Scientist: A phenylalanine set in a glycine-rich loop stands out on our target, an XRE family transcriptional regulator from Streptomyces.

The target sequence is MLDRLHTDSVAEALDIADAHHWTRQPPRSDRARLRFLTSHTPDLAALAGLLNTTPRTLQHILIRQSATPNEALSRAILKEVIRLWQPRIRRRAHQNIGVHQHSMWVYFRGWFGFDVSEGSSDDGRIRLLTQPLHHPYPARLLEARYHGASEQELRSIVADAIGESYFGFSPGPGGLHAVRLTNVDFIEFSH

The starting minibinder, 89 residues long, is SNEGLTPEEKEELKKEIRKQKKELKKLVKELKKKIKDGEDPGITEKTLNSVSNFVKVSKKKIRENPQSEELEDLVLFGKFLIKVLKKML

Computed backbone of the complex, before any changes:
Amino acid sequence: MLDRLHTDSVAEALDIADAHHWTRQPPRSDRARLRFLTSHTPDLAALAGLLNTTPRTLQHILIRQSATPNEALSRAILKEVIRLWQPRIRRRAHQNIGVHQHSMWVYFRGWFGFDVSEGSSDDGRIRLLTQPLHHPYPARLLEARYHGASEQELRSIVADAIGESYFGFSPGPGGLHAVRLTNVDFIEFSH
Amino acid sequence: SNEGLTPEEKEELKKEIRKQKKELKKLVKELKKKIKDGEDPGITEKTLNSVSNFVKVSKKKIRENPQSEELEDLVLFGKFLIKVLKKML
Repeated sequence: MLDRLHTDSVAEALDIADAHHWTRQPPRSDRARLRFLTSHTPDLAALAGLLNTTPRTLQHILIRQSATPNEALSRAILKEVIRLWQPRIRRRAHQNIGVHQHSMWVYFRGWFGFDVSEGSSDDGRIRLLTQPLHHPYPARLLEARYHGASEQELRSIVADAIGESYFGFSPGPGGLHAVRLTNVDFIEFSH
Repeated sequence: SNEGLTPEEKEELKKEIRKQKKELKKLVKELKKKIKDGEDPGITEKTLNSVSNFVKVSKKKIRENPQSEELEDLVLFGKFLIKVLKKML
């Protein structure tokens, strides 16, 4: 299931990579997953908003009213469960990565380019790339995710890490960055 | 006519790419040290010429072996460094 859940989001890819540390699997059915989500977000209208659906649709799934979620809703339910599953275990694993300076791997396909003053680069290319990310970037990335960093902020950290591992160039004074990730088709992490 | 590189020629090209990548990383490390220490731009001109030559030579090698994605990546990075170095001069 998780091996086939691809994403173009750094945040989602980090959440999915945490699954390796789980000591217990989350529920497998959409109804059980949704029941788990209601225990964390009891306001059904709020939960429906998060899942881009209606409260009526969620009620029908919860009380076995014949509705099978479409693929989009089923994926949204799964992604939200993955984000919330075993937060203390996941946090401990992230802190362990920081303390021991463990590397992580990134595997992605997308357009990468280089930092220019106006924010876009014509000097880029599409690449399928596998790279190790070394200290301090894994810990920085996971801490940023934990504190709710935006997708743009997370992509910036990943880009800096690739700049260091692939080109030997890290940001200097004044925020000079070598690499930008302007379009991501998919991204995966492993730690 | 020959259709492509022999195994020996491909291995020699990979070795040359690794060598050039190592030299470029060394220049980057030296540049970062100069920026941090506040040293004059004279060394930057020497570095600019080295990076410009690397890009020129590597573009020729790409035409000879259009499947070298790593060399293409290094050329793009070299062009970025030229912009940075010119801004410092």

What kind of evidence do we have?

Colleague: Every structure and binding outcome here is a model's prediction, with nothing measured experimentally. Each trial mutates the binder and is compared with the reference, the best design so far.

Scientist: What do E70F, F77Y and F80T do on helix 3?

Colleague: They are expected to hurt. Neither this variant nor the starting design has a reliable placement on the target, so contacts cannot say why.

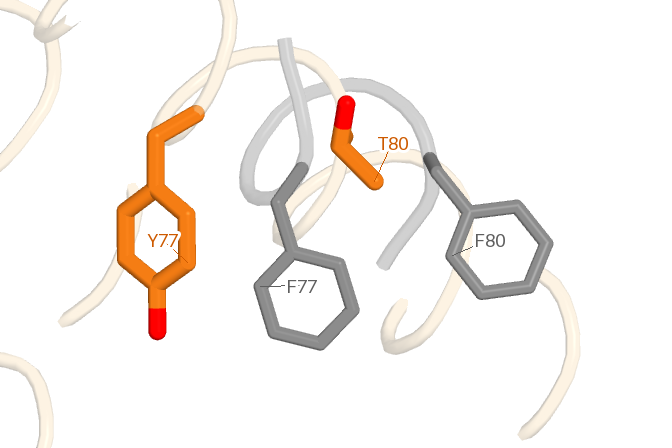
F80T and F77Y, with old side chains gray and new ones orange; target residues, blue in close-ups, are too distant to appear here. The close-ups each come from a single predicted structure, whose polar contacts are dashed; the text counts only contacts that most of the models share.

Scientist: And E69K, D73E and V84A, on the same helix?

Colleague: That set is also expected to hurt, and the binder's position stays uncertain.

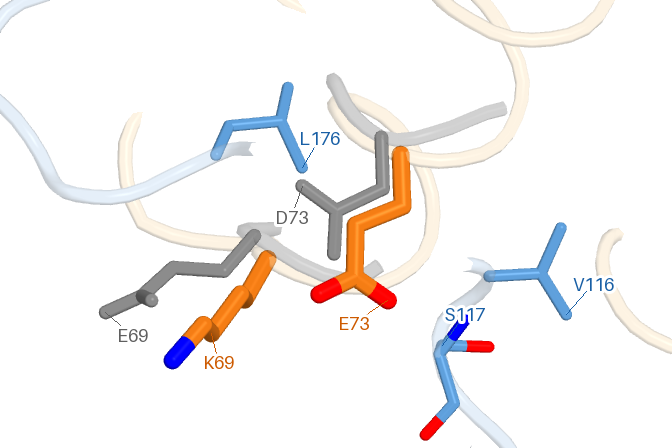
D73E and E69K, with the old binder overlaid on the new pose near target V116, S117 and L176.

Scientist: What about I35Y on helix 1, with L74F and F80L on helix 3?

Colleague: These are expected to hurt too, again without a trustworthy interface to interpret.

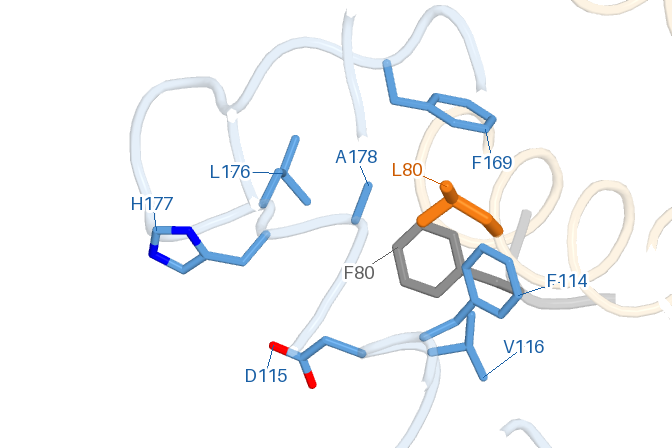
F80L among target residues including F114, V116 and F169.

Scientist: How do two helix 3 tyrosines, D73Y and L76Y, fare?

Colleague: The pair is expected to hurt. Docking remains unresolved, and the starting design is still the reference.

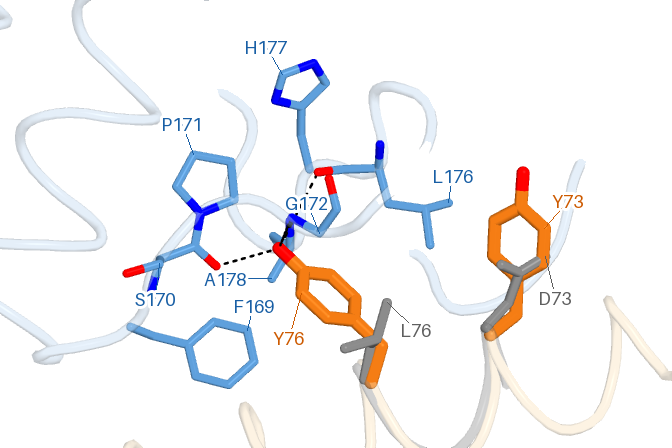
L76Y and D73Y, with the old binder overlaid on the new pose near target F169, P171 and L176.

Scientist: What happens with K21L on helix 1, plus E70Y and F80L?

Colleague: They are expected to help greatly, and all three enter the reference. The binder now has a defined placement. Its Y70 lies against target Y166 and hydrogen bonds to that residue's backbone, while its L80 meets target F114, V116 and D123. Binder L21 makes no consistent target contact. Aromatic and hydrophobic packing plausibly suits this surface, but no single mutation can take the credit, and F80L also appears in an earlier set that fares worse.

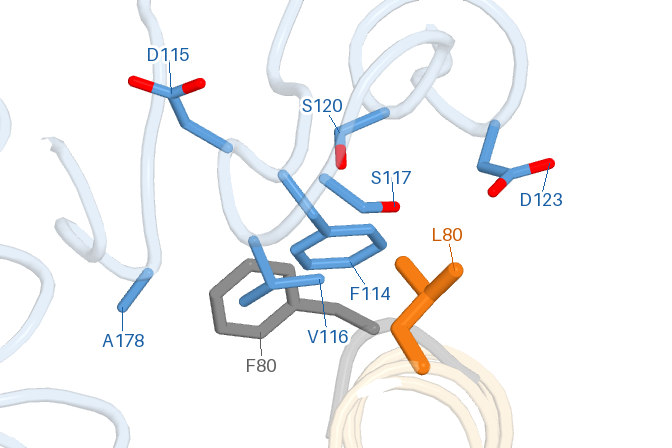
F80L beside target residues including F114, V116 and D123.

Scientist: From that reference, what about F54V on helix 2 with L80N?

Colleague: Little change is expected, so neither is kept. Binder position 54 trades target F167 for F169. Binder N80 replaces leucine's packing with hydrogen bonds to target D123 and the F114 backbone, suggesting that this spot accepts polar contacts too.

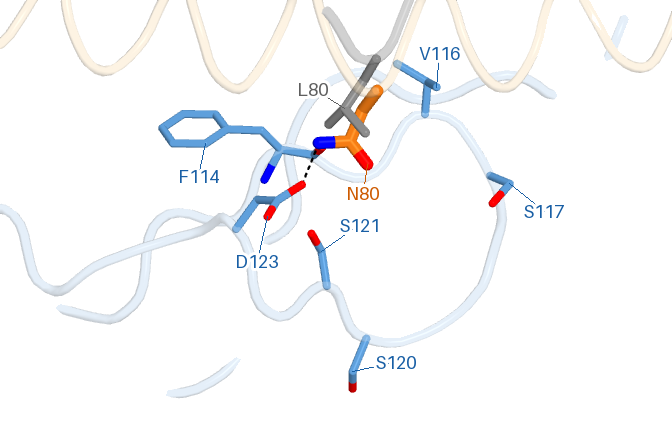
L80N near target F114, V116 and D123.

Scientist: And K56R on helix 2 with E69V?

Colleague: They are expected neither to help nor to hurt, and the reference stands. Neither side chain at binder position 56 engages the target steadily. Binder V69 rests against target R127 as the glutamate does, though binder E72 loses its salt bridge to target R125.

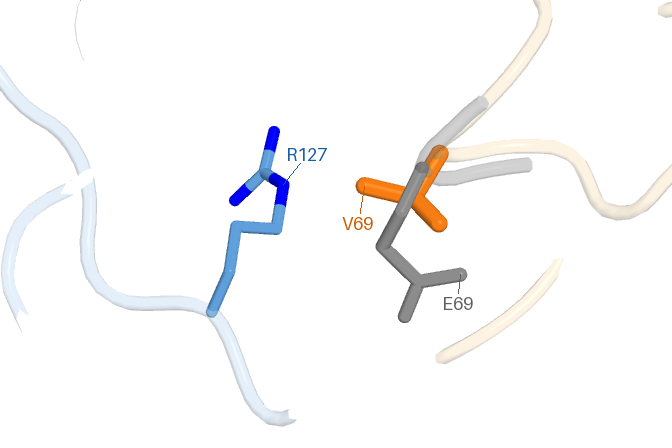
E69V beside target R127.

Scientist: What do Y70D, L80Y and K83R do on helix 3?

Colleague: The expected result is about level, so they are not carried forward. Binder D70 still touches and hydrogen bonds to target Y166, so a ring may be dispensable there. Binder Y80 contacts target F114, D115 and A178. Binder R83, unlike the lysine, reaches the target, with a hydrogen bond to S117 and a salt bridge to D123. Contacts elsewhere come and go, perhaps offsetting those additions.

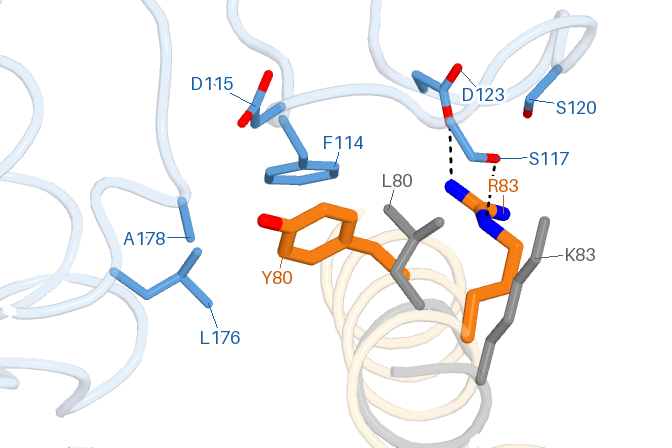
L80Y and K83R near target F114, S117 and D123.

Scientist: How about T47D on helix 2 and L81M on helix 3?

Colleague: Together they are expected to help, and both join the reference. Where binder T47 simply rests on target L176, D47 hydrogen bonds to the backbone of target G172 and L176 and lies against G175. A short carboxylate is well suited to exposed backbone NH groups in a loop. Binder L81 only grazes target V116 and F169, whereas the longer, flexible methionine settles against F169. Binder V51 also gains F169, and binder E72 shifts its salt bridge from target R125 to R127. Either mutation could drive the gain.

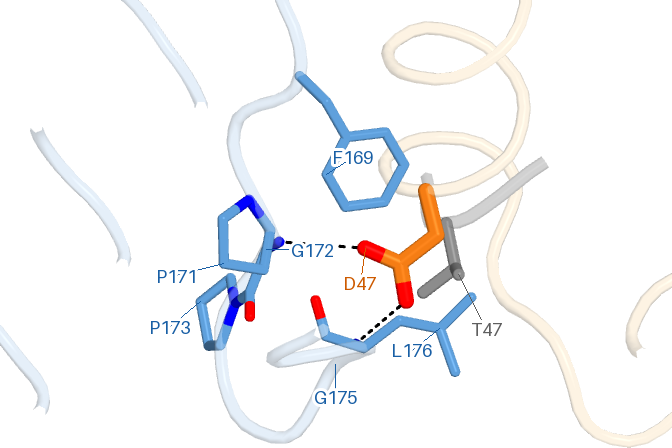
T47D beside target residues including G172, G175 and L176.

Scientist: What follows from D47W with L76D and M81S?

Colleague: They are expected to hurt. Binder W47 touches target V116, F169 and L176 but gives up the loop hydrogen bonds, and the small S81 loses target F169. Binder D76 keeps leucine's contact with target F114 and adds a salt bridge to R125, apparently too little to compensate.

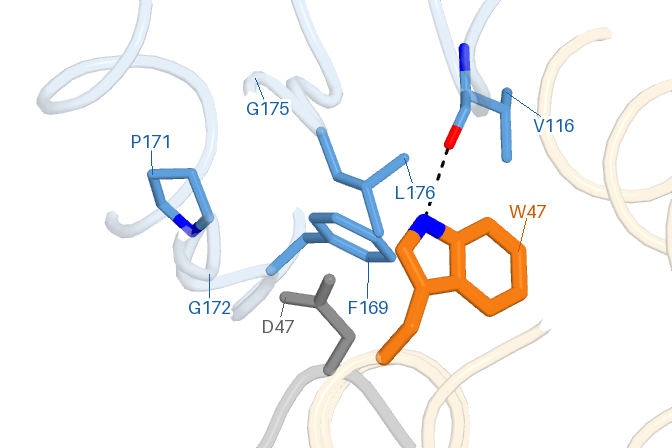
D47W near target V116, F169 and L176.

Scientist: And D47L with S50K, both on helix 2?

Colleague: This pair is expected to hurt badly. Binder L47 meets target F169 and L176, but its side chain cannot hydrogen bond. Binder K50 keeps serine's contacts with target F169 and the S170 backbone and adds bonds to S170 and P171. Elsewhere, binder E72 and D73 lose salt bridges to target R127 and R125, respectively. Those losses, together with the missing aspartate bonds, may outweigh what lysine adds.

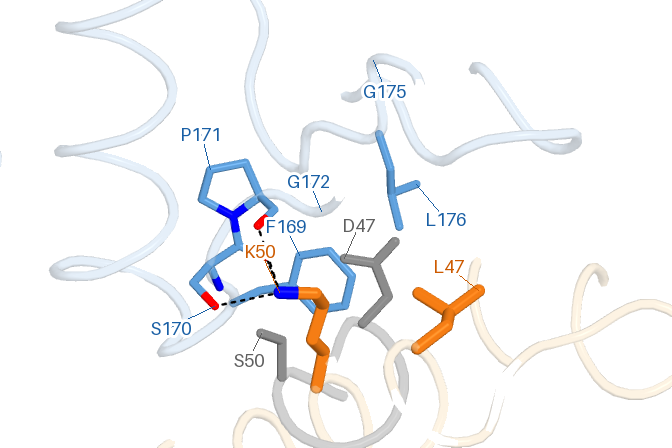
S50K and D47L near target F169, S170, P171 and L176.

Scientist: What about D37E on helix 1, with S50A and E69V?

Colleague: The combination is expected to hurt. Binder position 37 has no steady target contact either way. Binder A50 stays against target F169 but loses the hydrogen bond to S170. Binder V69 turns toward target Y166, forfeiting the salt bridge to R127 that glutamate makes in this reference, and binder Y70 leaves Y166. Since E69V also occurs in a neutral trial, any cost from it may depend on context.

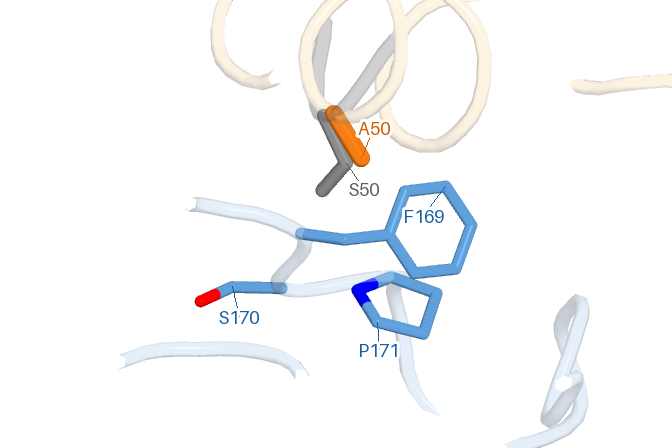
S50A beside target F169, S170 and P171.

Scientist: How do E69W and L76R fare?

Colleague: They are expected to hurt considerably. Binder W69 spreads over target R127, L129 and Y166 but cannot form a salt bridge. Binder R76 leaves target F114 and pairs with D122, yet brings positive charge close to target R125 and R127. Binder E72 loses its bridge too. Repulsion and lost charge pairing are the likely causes.

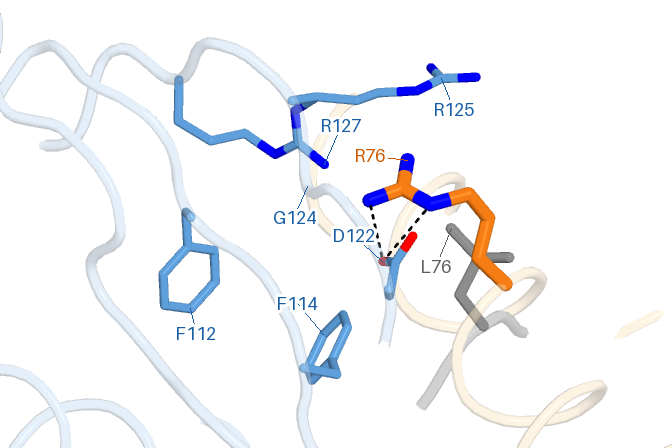
L76R near target F114, D122, R125 and R127.

Scientist: And E69R with D73T?

Colleague: These are expected to hurt severely, and the binder can no longer be placed reliably. In the reference, binder E69 pairs with target R127, while binder D73 bridges R125 and R127 and hydrogen bonds to target Y166. Removing both acids and adding a positive charge probably spoils the match to those arginines.

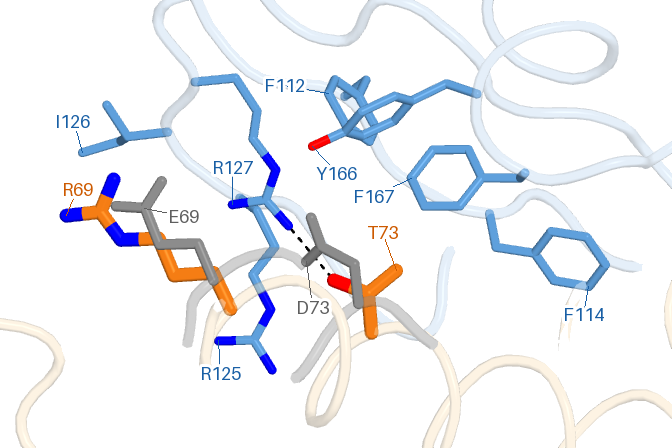
D73T and E69R with target residues including R125, R127 and Y166.

Scientist: What do L74F and F77W do?

Colleague: They are expected to hurt a great deal. Binder F74 only brushes target F167, where leucine packs against it. Binder W77 keeps phenylalanine's target partners, F114, F167, F169 and A178. However, binder N53 and Y70 lose hydrogen bonds to the target backbone, and binder V57 loses F167. Despite some new contacts elsewhere, the extra bulk may disturb the fit.

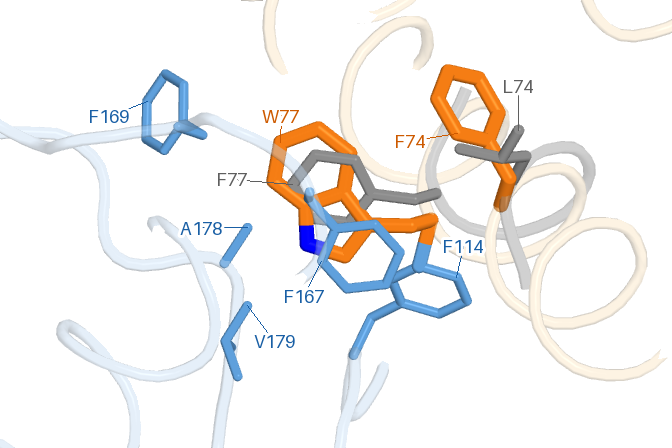
F77W and L74F near target F114, F167, F169 and A178.

Scientist: Which design is best overall?

Colleague: The one carrying K21L, T47D, E70Y, F80L and L81M. It is predicted to bind far better than the start, with a confidently modelled interface.

Its sequence is SNEGLTPEEKEELKKEIRKQLKELKKLVKELKKKIKDGEDPGITEKDLNSVSNFVKVSKKKIRENPQSEYLEDLVLFGKLMIKVLKKML

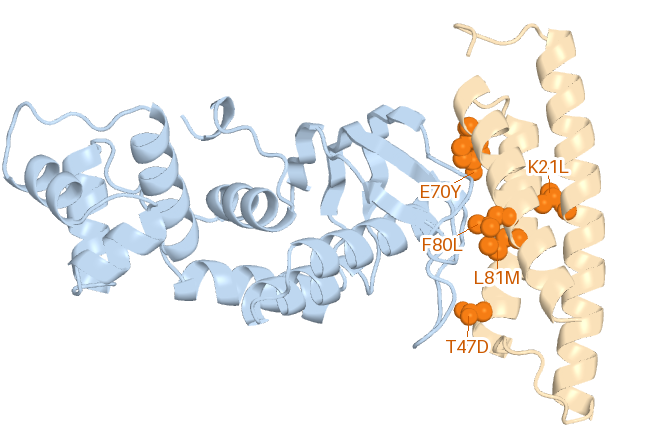
The final complex, with the target pale blue, the binder pale orange and side chains that differ from the start as orange spheres.

Scientist: So what does this target want from a binder?

Colleague: Mutations come in groups here, so individual preferences are inferences. The predictions favor a hydrophobic face across helices 2 and 3. Binder F77 sits among target F114, F167 and F169, supported by binder F54, V57 and L74 on F167, V51 and M81 on F169, and L76 and L80 on F114.

Beside that face, they favor acids at binder positions 69, 72 and 73, opposite target R125 and R127. For the target's loop backbone, they favor small hydrogen-bonding side chains: binder D47, S50 and N53. Binder positions 70 and 80 seem more tolerant, with tyrosine or aspartate at 70 and leucine, asparagine or tyrosine at 80 in comparable designs.

On the binder, the predictions argue against large hydrophobic residues at 47, positive charge at 69 or 76, and enlarging 74 and 77 together.